Target, a ThiS family protein from Micrococcales: MSVRYFAAARAATGVEQEDVILDGQLSSGATREQFIELLVSLHPEVPAGEPPLSRVLPQCSFLVDGVALTDSTVAPGNRVDVLPPFAGG

Starting nanobody, numbered sequentially along the chain: QGQLVESGGGLVQPGGSLRLSCADAGDSISGYIMAWYRQAPGKERELVARILSFGFTLYADFVKGRFTISRDNAKSTLYLQMNSLKPEDTAMYYCARSEPTEPDNVYWGQGTRVTVSA

The two are predicted to dock like this:
Amino acid sequence: MSVRYFAAARAATGVEQEDVILDGQLSSGATREQFIELLVSLHPEVPAGEPPLSRVLPQCSFLVDGVALTDSTVAPGNRVDVLPPFAGG
Amino acid sequence: QGQLVESGGGLVQPGGSLRLSCADAGDSISGYIMAWYRQAPGKERELVARILSFGFTLYADFVKGRFTISRDNAKSTLYLQMNSLKPEDTAMYYCARSEPTEPDNVYWGQGTRVTVSA
């Protein structure tokens, strides 16, 4: 599957896009919480001056093939956009 | 939580096998990210394998299918089955625990020594 990171999420991961493999236990799909734990585990090093990914990702919206992830799953063939909230206030 | 205590290390010949165990003396390991790291003399500590809170496993490239990480939540025990051991696997092996929400806050065990030599 393909994952794109925007804004603060891109800064916290240090990458704009990556391929993530959902195999084994996740081959039938990952919940939002499982997906976050996986992404954090794939990026254990925090770039200097950035907040930990474990704090950034729970605040993000995840668009799975353009649709917000709420109570469904992310599947191996999906495309995911990781969008941190904007401080629009 | 309590103290992580590793066991099962020792001296083994190349091609041999060892099973490392890590027990949490005080509590369950359920819901934690668990991992094995190793450190050879003069080298940096490196990840060997990680098992996520829901059971998904990740392995370092050098493992190449030789090691298997597993957990038994009922026994509060983390395992590393090490097969086809090589001299370059000689190191101190450490159990590690972290919360999924704070994965950078790692709690380390004391380590168990593995020596692979003829």

Every structure and outcome below was predicted by a model, and none was measured experimentally.

## Design 1

Three mutations fell in CDR2 (phenylalanine 54 to glutamine, glycine 55 to asparagine, phenylalanine 56 to arginine) and one in CDR3 (proline 103 to serine). Between them, the phenylalanines had covered target Asp23, Leu26, Gln34, Glu37 and Leu38. Gly55 had grazed target Gln25, and Pro103 had rested on target Val40 and Ser54.

The predicted verdict was a large loss. No reliable pose emerged, possibly because polar side chains suited the target's leucines poorly, though no single mutation could be blamed.

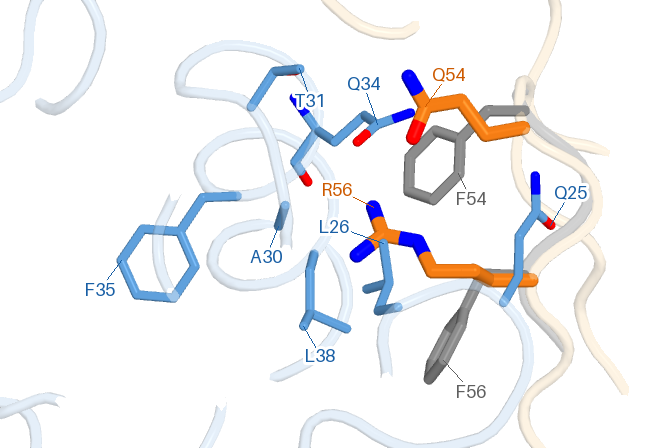
Phenylalanine 56 to arginine and phenylalanine 54 to glutamine, overlaid on the parent's pose near target Leu26, Gln34 and Leu38, with old side chains gray, new ones orange and target residues blue. Dashes in these pictures mark polar contacts in a single prediction; the discussion ignores those that don't recur across predictions.

## Design 2

Leucine 52 to asparagine changed a CDR2 residue that had lain against Glu37 and Leu38 on a target helix.

The variant showed sharply reduced predicted binding and could not be placed with confidence. Asparagine is close to leucine in size, so the likely cost was the loss of nonpolar surface.

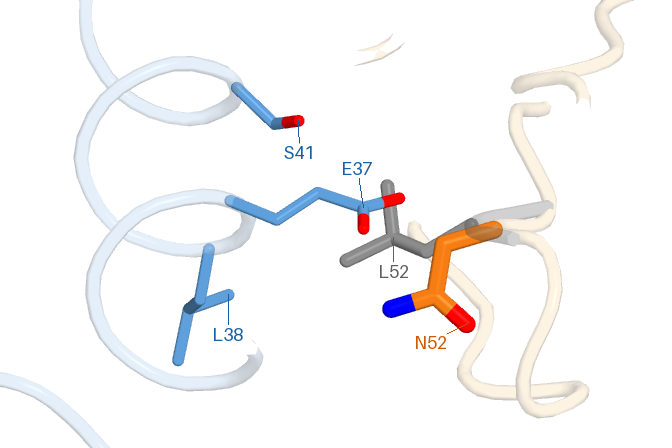
Leucine 52 to asparagine, overlaid on the parent's pose beside target Glu37, Leu38 and Ser41.

## Design 3

This design combined serine 53 to glycine, glycine 55 to lysine, phenylalanine 56 to leucine and threonine 101 to isoleucine. Ser53 had hydrogen-bonded to target Glu37 through both backbone and side chain, and Phe56 had covered target Leu26 and Leu38. The other two had made only glancing contact.

Given these mutations, the model expected greatly diminished binding, with no dependable pose. Removing the hydroxyl that held the target's carboxylate was one plausible contributor.

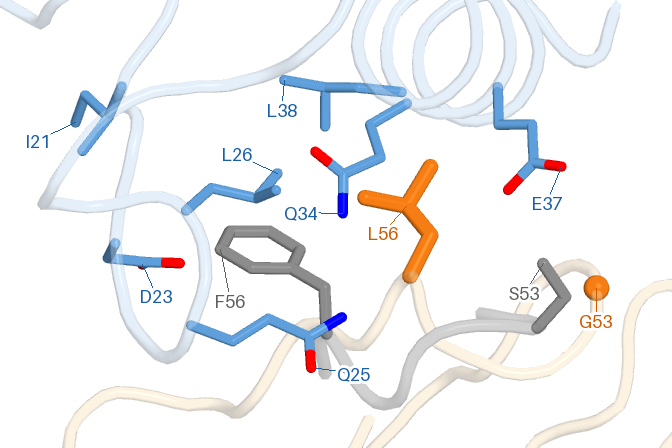
Phenylalanine 56 to leucine and serine 53 to glycine, near target Leu26, Glu37 and Leu38.

## Design 4

Proline 100 to leucine and aspartate 104 to leucine both altered CDR3. Pro100 had touched target Glu37, while Asp104 had hardly reached target Pro52.

Carrying both, the nanobody was predicted to bind more strongly, and it became the parent. Leu100 reached target Val40 as well as Glu37, and Leu104 settled against target Pro44 and Glu45. Binder Thr57 gained a backbone hydrogen bond to target Gln25 as binder Phe54 lost its own. The added nonpolar contact probably helped.

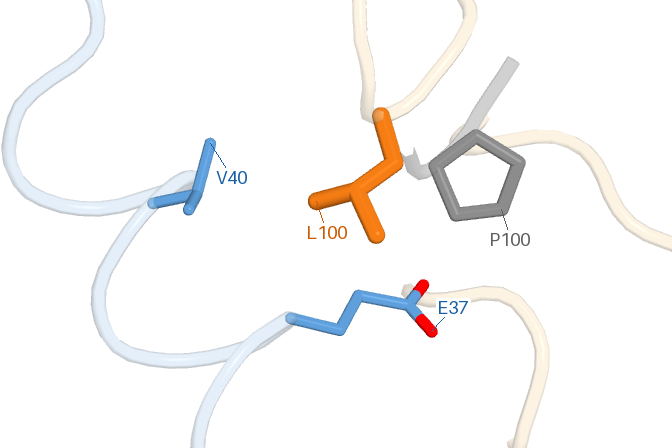
Proline 100 to leucine, beside target Glu37 and Val40.

## Design 5

Threonine 57 to isoleucine and threonine 101 to tyrosine came with two reversions, leucine 100 to proline and leucine 104 to aspartate. The threonines had hydrogen-bonded to target Gln25 and Ser54, respectively, and the leucines had covered target Glu37, Val40, Pro44 and Glu45.

The computed verdict was a gain, making this the new parent. Tyr101 lay against target Ile36, Glu37 and Pro58 and hydrogen-bonded to the backbone of target Glu33. Ile57 kept the backbone bond to target Gln25, while both reverted positions lost contact. The broad aromatic ring may have outweighed those losses, although it was not tested alone.

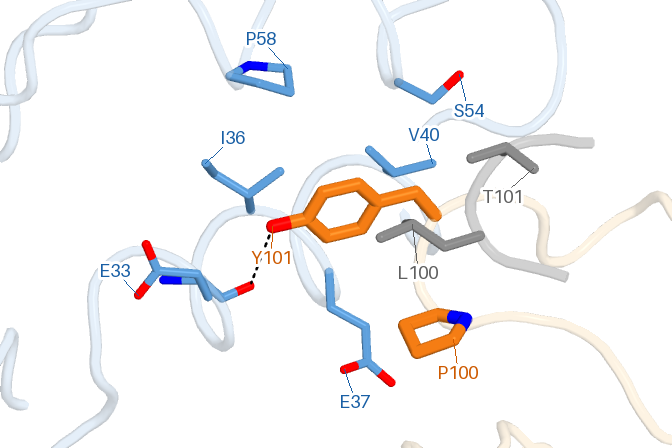
Threonine 101 to tyrosine and leucine 100 to proline, near target Glu33, Ile36, Glu37 and Pro58.

## Design 6

The mutations were arginine 50 to methionine, leucine 52 to phenylalanine, serine 53 to phenylalanine and proline 100 to leucine. Arg50 had hydrogen-bonded to target Ser41, and the others had all contacted target Glu37.

The variant showed far weaker modelled binding, and its placement was uncertain. Two hydrogen-bonding side chains were gone, and the new rings probably crowded the helix.

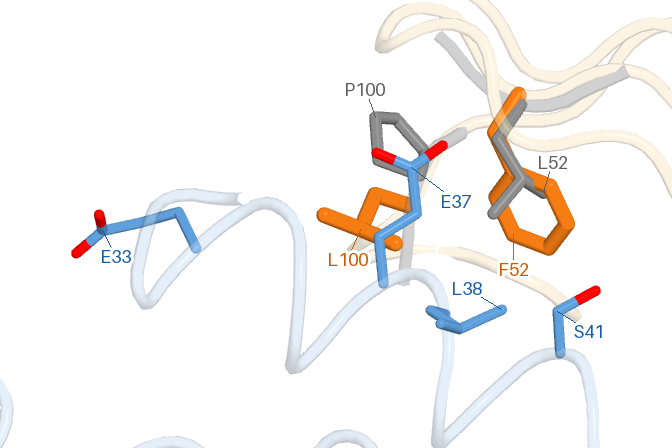
Leucine 52 to phenylalanine and proline 100 to leucine, overlaid on the parent's pose near target Glu37, Leu38 and Ser41.

## Design 7

Phenylalanine 56 to leucine and isoleucine 57 to threonine accompanied serine 98 to histidine and proline 100 to valine. Phe56 had nestled among target Leu22, Gln25, Leu26 and Leu38. Ile57 had bonded to target Gln25, Pro100 had touched target Glu37, and Ser98 had lacked a steady partner.

Given this set, the model expected diminished binding. Leu56 reached only target Gln25 and Leu26, Thr57 added a hydrogen bond to that glutamine, and contacts at 98 and 100 were unchanged. Thinner nonpolar packing along CDR2 may have cost more than the bond returned.

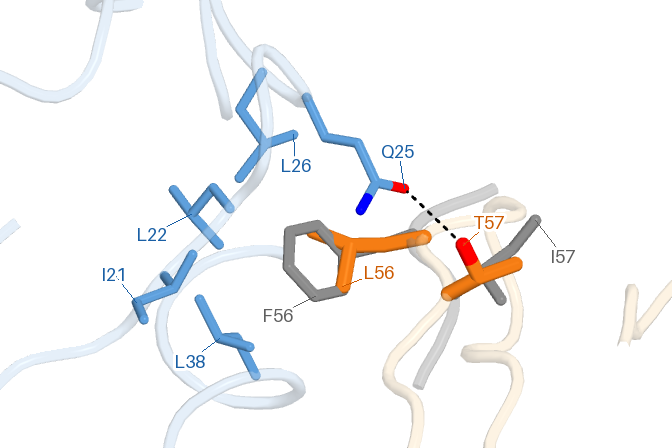
Phenylalanine 56 to leucine and isoleucine 57 to threonine, near target Leu22, Gln25, Leu26 and Leu38.

## Design 8

Isoleucine 57 to alanine trimmed a CDR2 residue whose backbone had bonded to Gln25 in a target loop.

Carrying alanine, the nanobody was a weaker predicted binder than the parent. Ala57 made no steady contact, and the bond to target Gln25 came from the backbone of binder Phe54 instead. Since alanine has the same backbone atoms, isoleucine's bulk may have helped indirectly by positioning the loop.

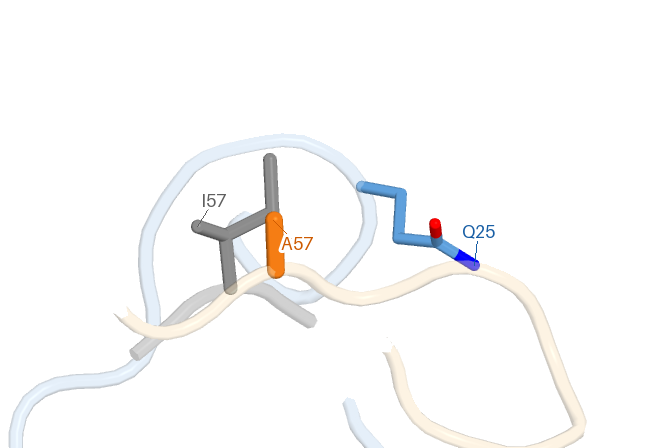
Isoleucine 57 to alanine, beside target Gln25.

## Design 9

Arginine 50 to tyrosine replaced the CDR2 residue that had hydrogen-bonded to both the backbone and side chain of target Ser41.

The model's verdict was a large loss, with no trustworthy pose. A rigid phenol probably could not reproduce arginine's flexible reach and multiple hydrogen-bond donors.

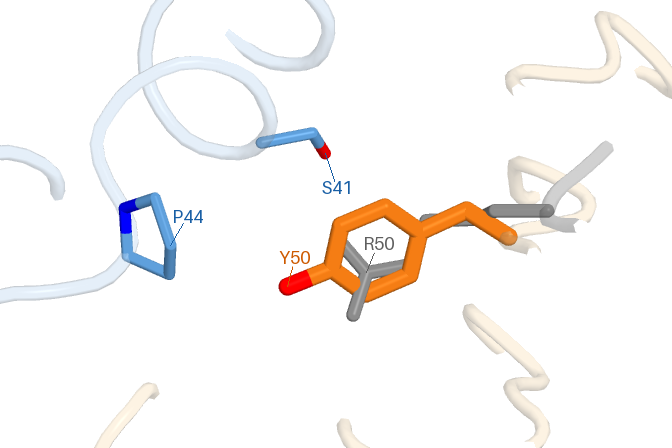
Arginine 50 to tyrosine, near target Ser41 and Pro44.

## Design 10

Phenylalanine 54 to leucine swapped out a CDR2 ring that had rested on target Leu26, Gln34 and Glu37.

The variant showed greatly reduced predicted binding. Leu54 lay against target Glu33 and Gln34 and made a backbone hydrogen bond to target Glu37, while binder Arg50 and Tyr101 lost their bonds to the target's backbone. Hydrophobicity alone seemed insufficient, and the flat ring may have helped seat the whole binder.

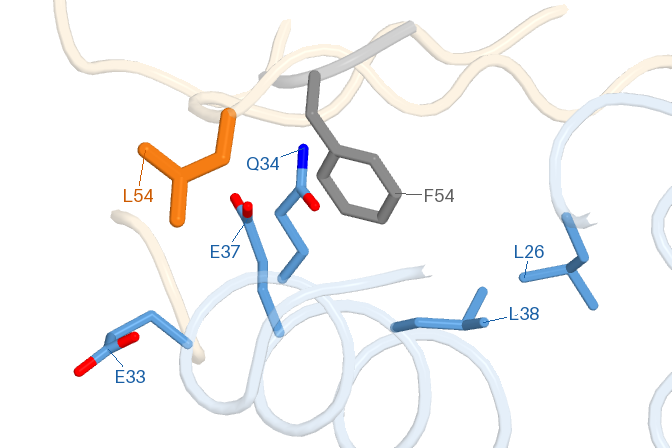
Phenylalanine 54 to leucine, near target Leu26, Glu33, Gln34 and Glu37.

## Design 11

Phenylalanine 56 to leucine and isoleucine 57 to threonine returned, with proline 100 to isoleucine and valine 106 to aspartate. The first two positions had engaged the target loop around Gln25, Pro100 had touched target Glu37, and Val106 had made no lasting contact.

Given these four, the model expected weaker binding. Leu56 and Thr57 behaved as in design 7, and Asp106 found no partner. Ile100 added contact with target Val40 and a backbone bond to target Ser54. That apparently did not offset losses elsewhere, including the contact between binder Leu58 and target Leu42.

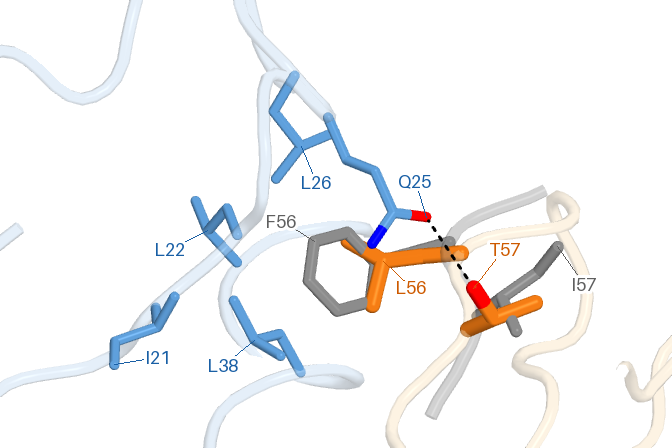
Phenylalanine 56 to leucine and isoleucine 57 to threonine, beside target Leu22, Gln25, Leu26 and Leu38.

## Design 12

This design carried serine 53 to leucine, phenylalanine 56 to leucine, tyrosine 101 to phenylalanine and proline 103 to valine. The hydroxyls of Ser53 and Tyr101 had bonded to target Glu37 and Glu33, respectively. Phe56 had sat among the target's leucines, and Pro103 on target Val40.

With these changes, the nanobody was predicted to bind far more weakly than the parent. The model found no convincing pose. Putting a bulky, nonpolar residue 53 against the target's carboxylate was a likely cause, though not an isolated one.

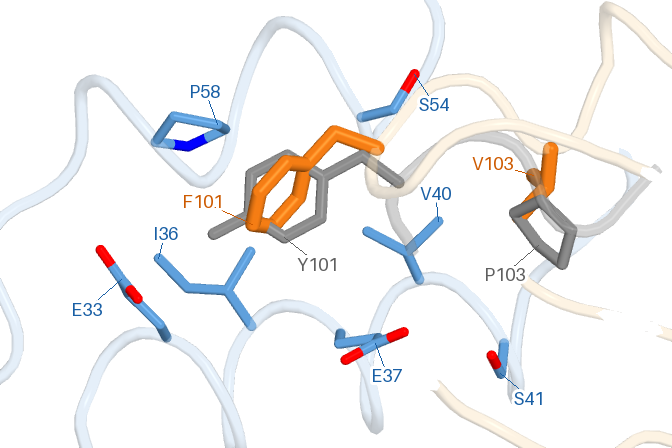
Tyrosine 101 to phenylalanine and proline 103 to valine, near target Glu33, Ile36, Val40 and Pro58.

## Design 13

Serine 53 to threonine joined phenylalanine 56 to leucine, isoleucine 57 to alanine and proline 100 to valine. Ser53 and Pro100 had contacted target Glu37, while Phe56 and Ile57 had held the target loop around Gln25.

The predicted verdict was a loss. Thr53 preserved the hydrogen bonds to target Glu37 and Val100 still touched it, but Leu56 missed target Leu22 and Leu38. Ala57 kept its backbone bond this time, so that bond did not strictly require isoleucine. Reduced bulk at 56 and 57 may have contributed.

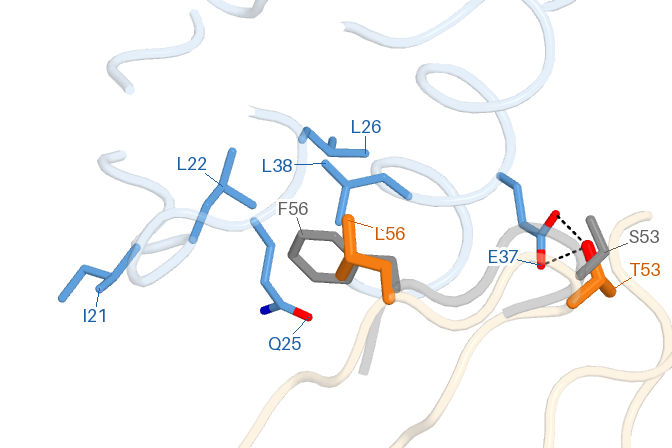
Phenylalanine 56 to leucine and serine 53 to threonine, near target Leu22, Leu26, Glu37 and Leu38.

## Design 14

Isoleucine 33 to asparagine, in CDR1, came with serine 53 to isoleucine, tyrosine 101 to leucine and aspartate 104 to tyrosine. The first three positions had all contacted target Glu37, while Asp104 had brushed target Pro44.

The variant showed much lower computed binding, without a reliable pose. Changing so many partners of one glutamate, including its hydroxyl donor, plausibly dismantled the centre of the interface.

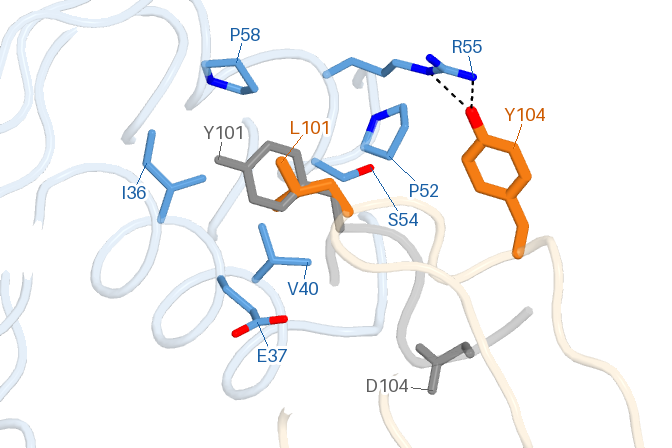
Tyrosine 101 to leucine and aspartate 104 to tyrosine, near target Ile36, Glu37, Pro52 and Pro58.

## Design 15

Aspartate 104 to leucine was tried alone, at the CDR3 position that had only skimmed target Pro44.

Given this mutation, the model expected improved binding, and the design became the parent. Leu104 lay against target Pro44 and Glu45. Contact with target Ser41 also shifted, as binder Leu52 reached it and binder Arg50 kept only the bond to its backbone. Leucine probably suited the proline ring while removing a negative charge near the glutamate.

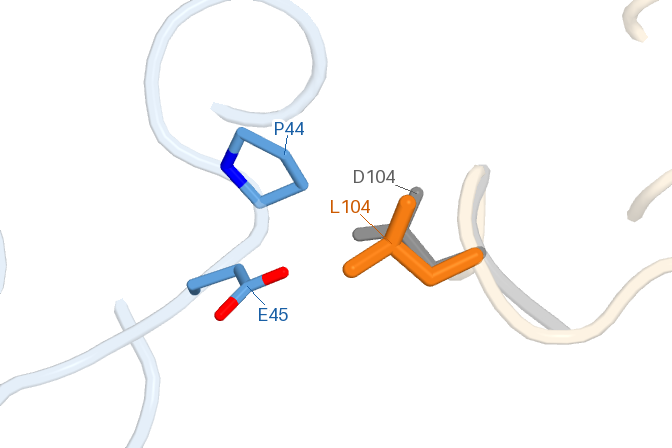
Aspartate 104 to leucine, beside target Pro44 and Glu45.

## Design 16

Serine 53 to threonine was paired with leucine 104 to isoleucine. Ser53 had bonded to target Glu37, and Leu104 had covered target Pro44 and Glu45.

Carrying this pair, the nanobody was expected to bind less well than the parent. Thr53 kept its hydrogen bonds, but Ile104 scarcely reached target Pro44, and binder Tyr101 lost contact with target Glu37. Branching close to the backbone may have fitted poorly at either position.

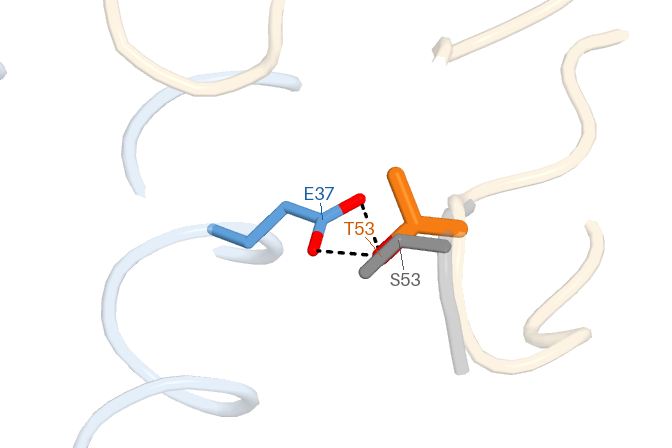
Serine 53 to threonine, beside target Glu37.

## Design 17

Phenylalanine 56 to leucine was now tested by itself. The ring had contacted target Leu22, Gln25, Leu26 and Leu38.

The computed verdict was roughly neutral, and the parent was kept. Leu56 still reached all of those leucines, suggesting that an aliphatic side chain could serve here. This cautioned against blaming it alone for the earlier combined losses, although those came from different parents.

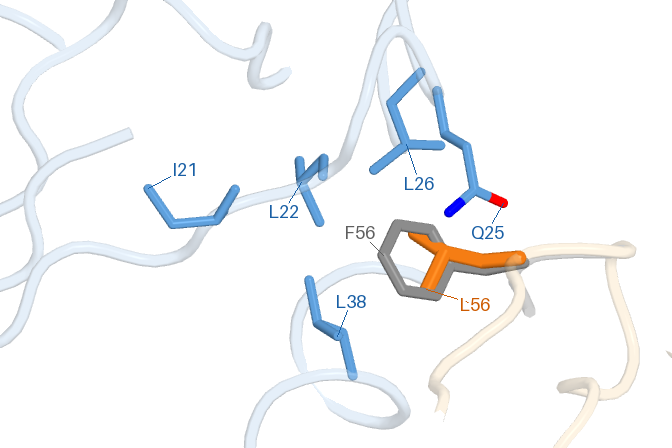
Phenylalanine 56 to leucine, among target Leu22, Gln25, Leu26 and Leu38.

## Design 18

Leucine 52 to tyrosine changed the CDR2 residue lying against target Glu37, Leu38 and Ser41.

The variant showed strongly reduced predicted binding. Tyr52 kept those contacts and added a hydrogen bond to target Ser41, but binder Arg50 lost its bond to that residue's backbone and binder Leu58 left target Leu42. The larger ring probably displaced its neighbours.

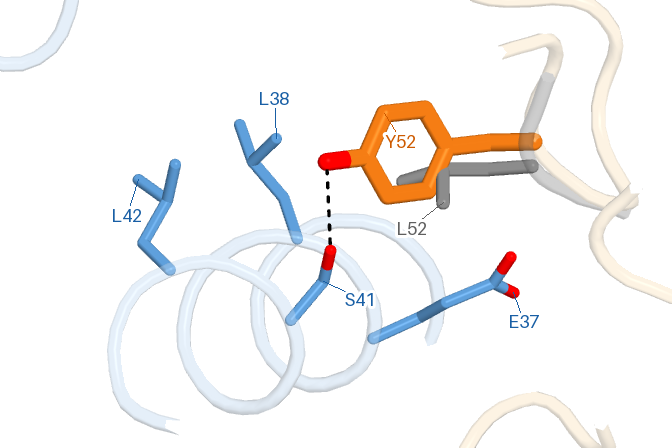
Leucine 52 to tyrosine, beside target Glu37, Leu38, Ser41 and Leu42.

## Design 19

Phenylalanine 54 to asparagine came with proline 103 to lysine. Phe54 had rested on target Gln34 and Glu37, and Pro103 on target Val40.

Given both, the model expected greatly diminished binding and could not settle on a pose. Polar side chains presumably disrupted packing on the helix, though their separate effects were unresolved.

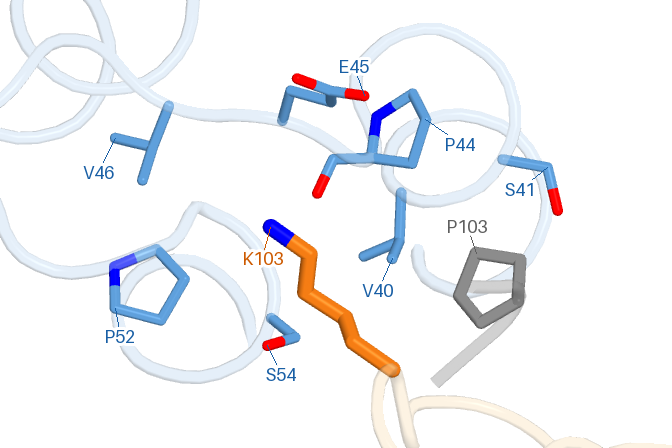
Proline 103 to lysine, overlaid on the parent's pose near target Val40, Ser41 and Pro44.

## What the predictions favored

Design 15 was the best overall: QGQLVESGGGLVQPGGSLRLSCADAGDSISGYIMAWYRQAPGKERELVARILSFGFILYADFVKGRFTISRDNAKSTLYLQMNSLKPEDTAMYYCARSEPYEPLNVYWGQGTRVTVSA

It differed from the start by threonine 57 to isoleucine, threonine 101 to tyrosine and aspartate 104 to leucine. Its predicted binding was far better, and its interface was modelled with moderate confidence.

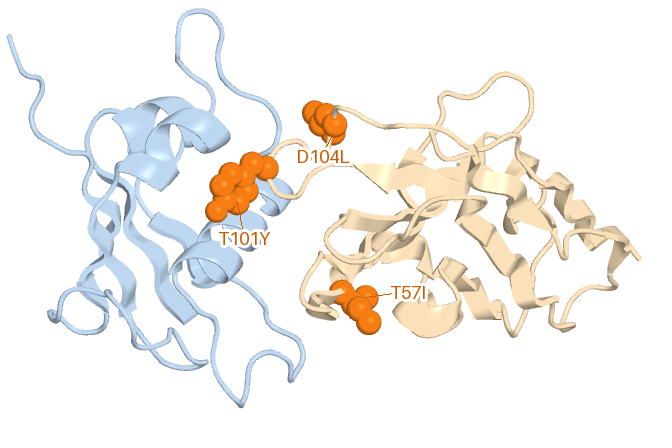
The final complex, with the target pale blue, the binder pale orange and side chains that differ from the start as orange spheres.

The predictions favored a binder built around target Glu37 and its helix. In CDR2, that meant a small hydroxyl side chain at 53 to bond with the glutamate, leucine at 52 and phenylalanine at 54 against the helix, and arginine at 50 reaching target Ser41. Phenylalanine or leucine at 56 covered the target's leucines, and isoleucine was preferred to alanine at 57.

In CDR3, the best design placed Tyr101 across target Ile36, Glu37 and Pro58 and kept prolines at 100 and 103, although these positions were only varied in combination. Leucine at 104, against target Pro44 and Glu45, had direct support from a single mutation.

The predictions argued against asparagine or tyrosine at binder position 52, tyrosine at 50, losing the ring at 54, and aspartate at 104. Every design lacking a hydroxyl at 53 also fared far worse, though each carried other mutations.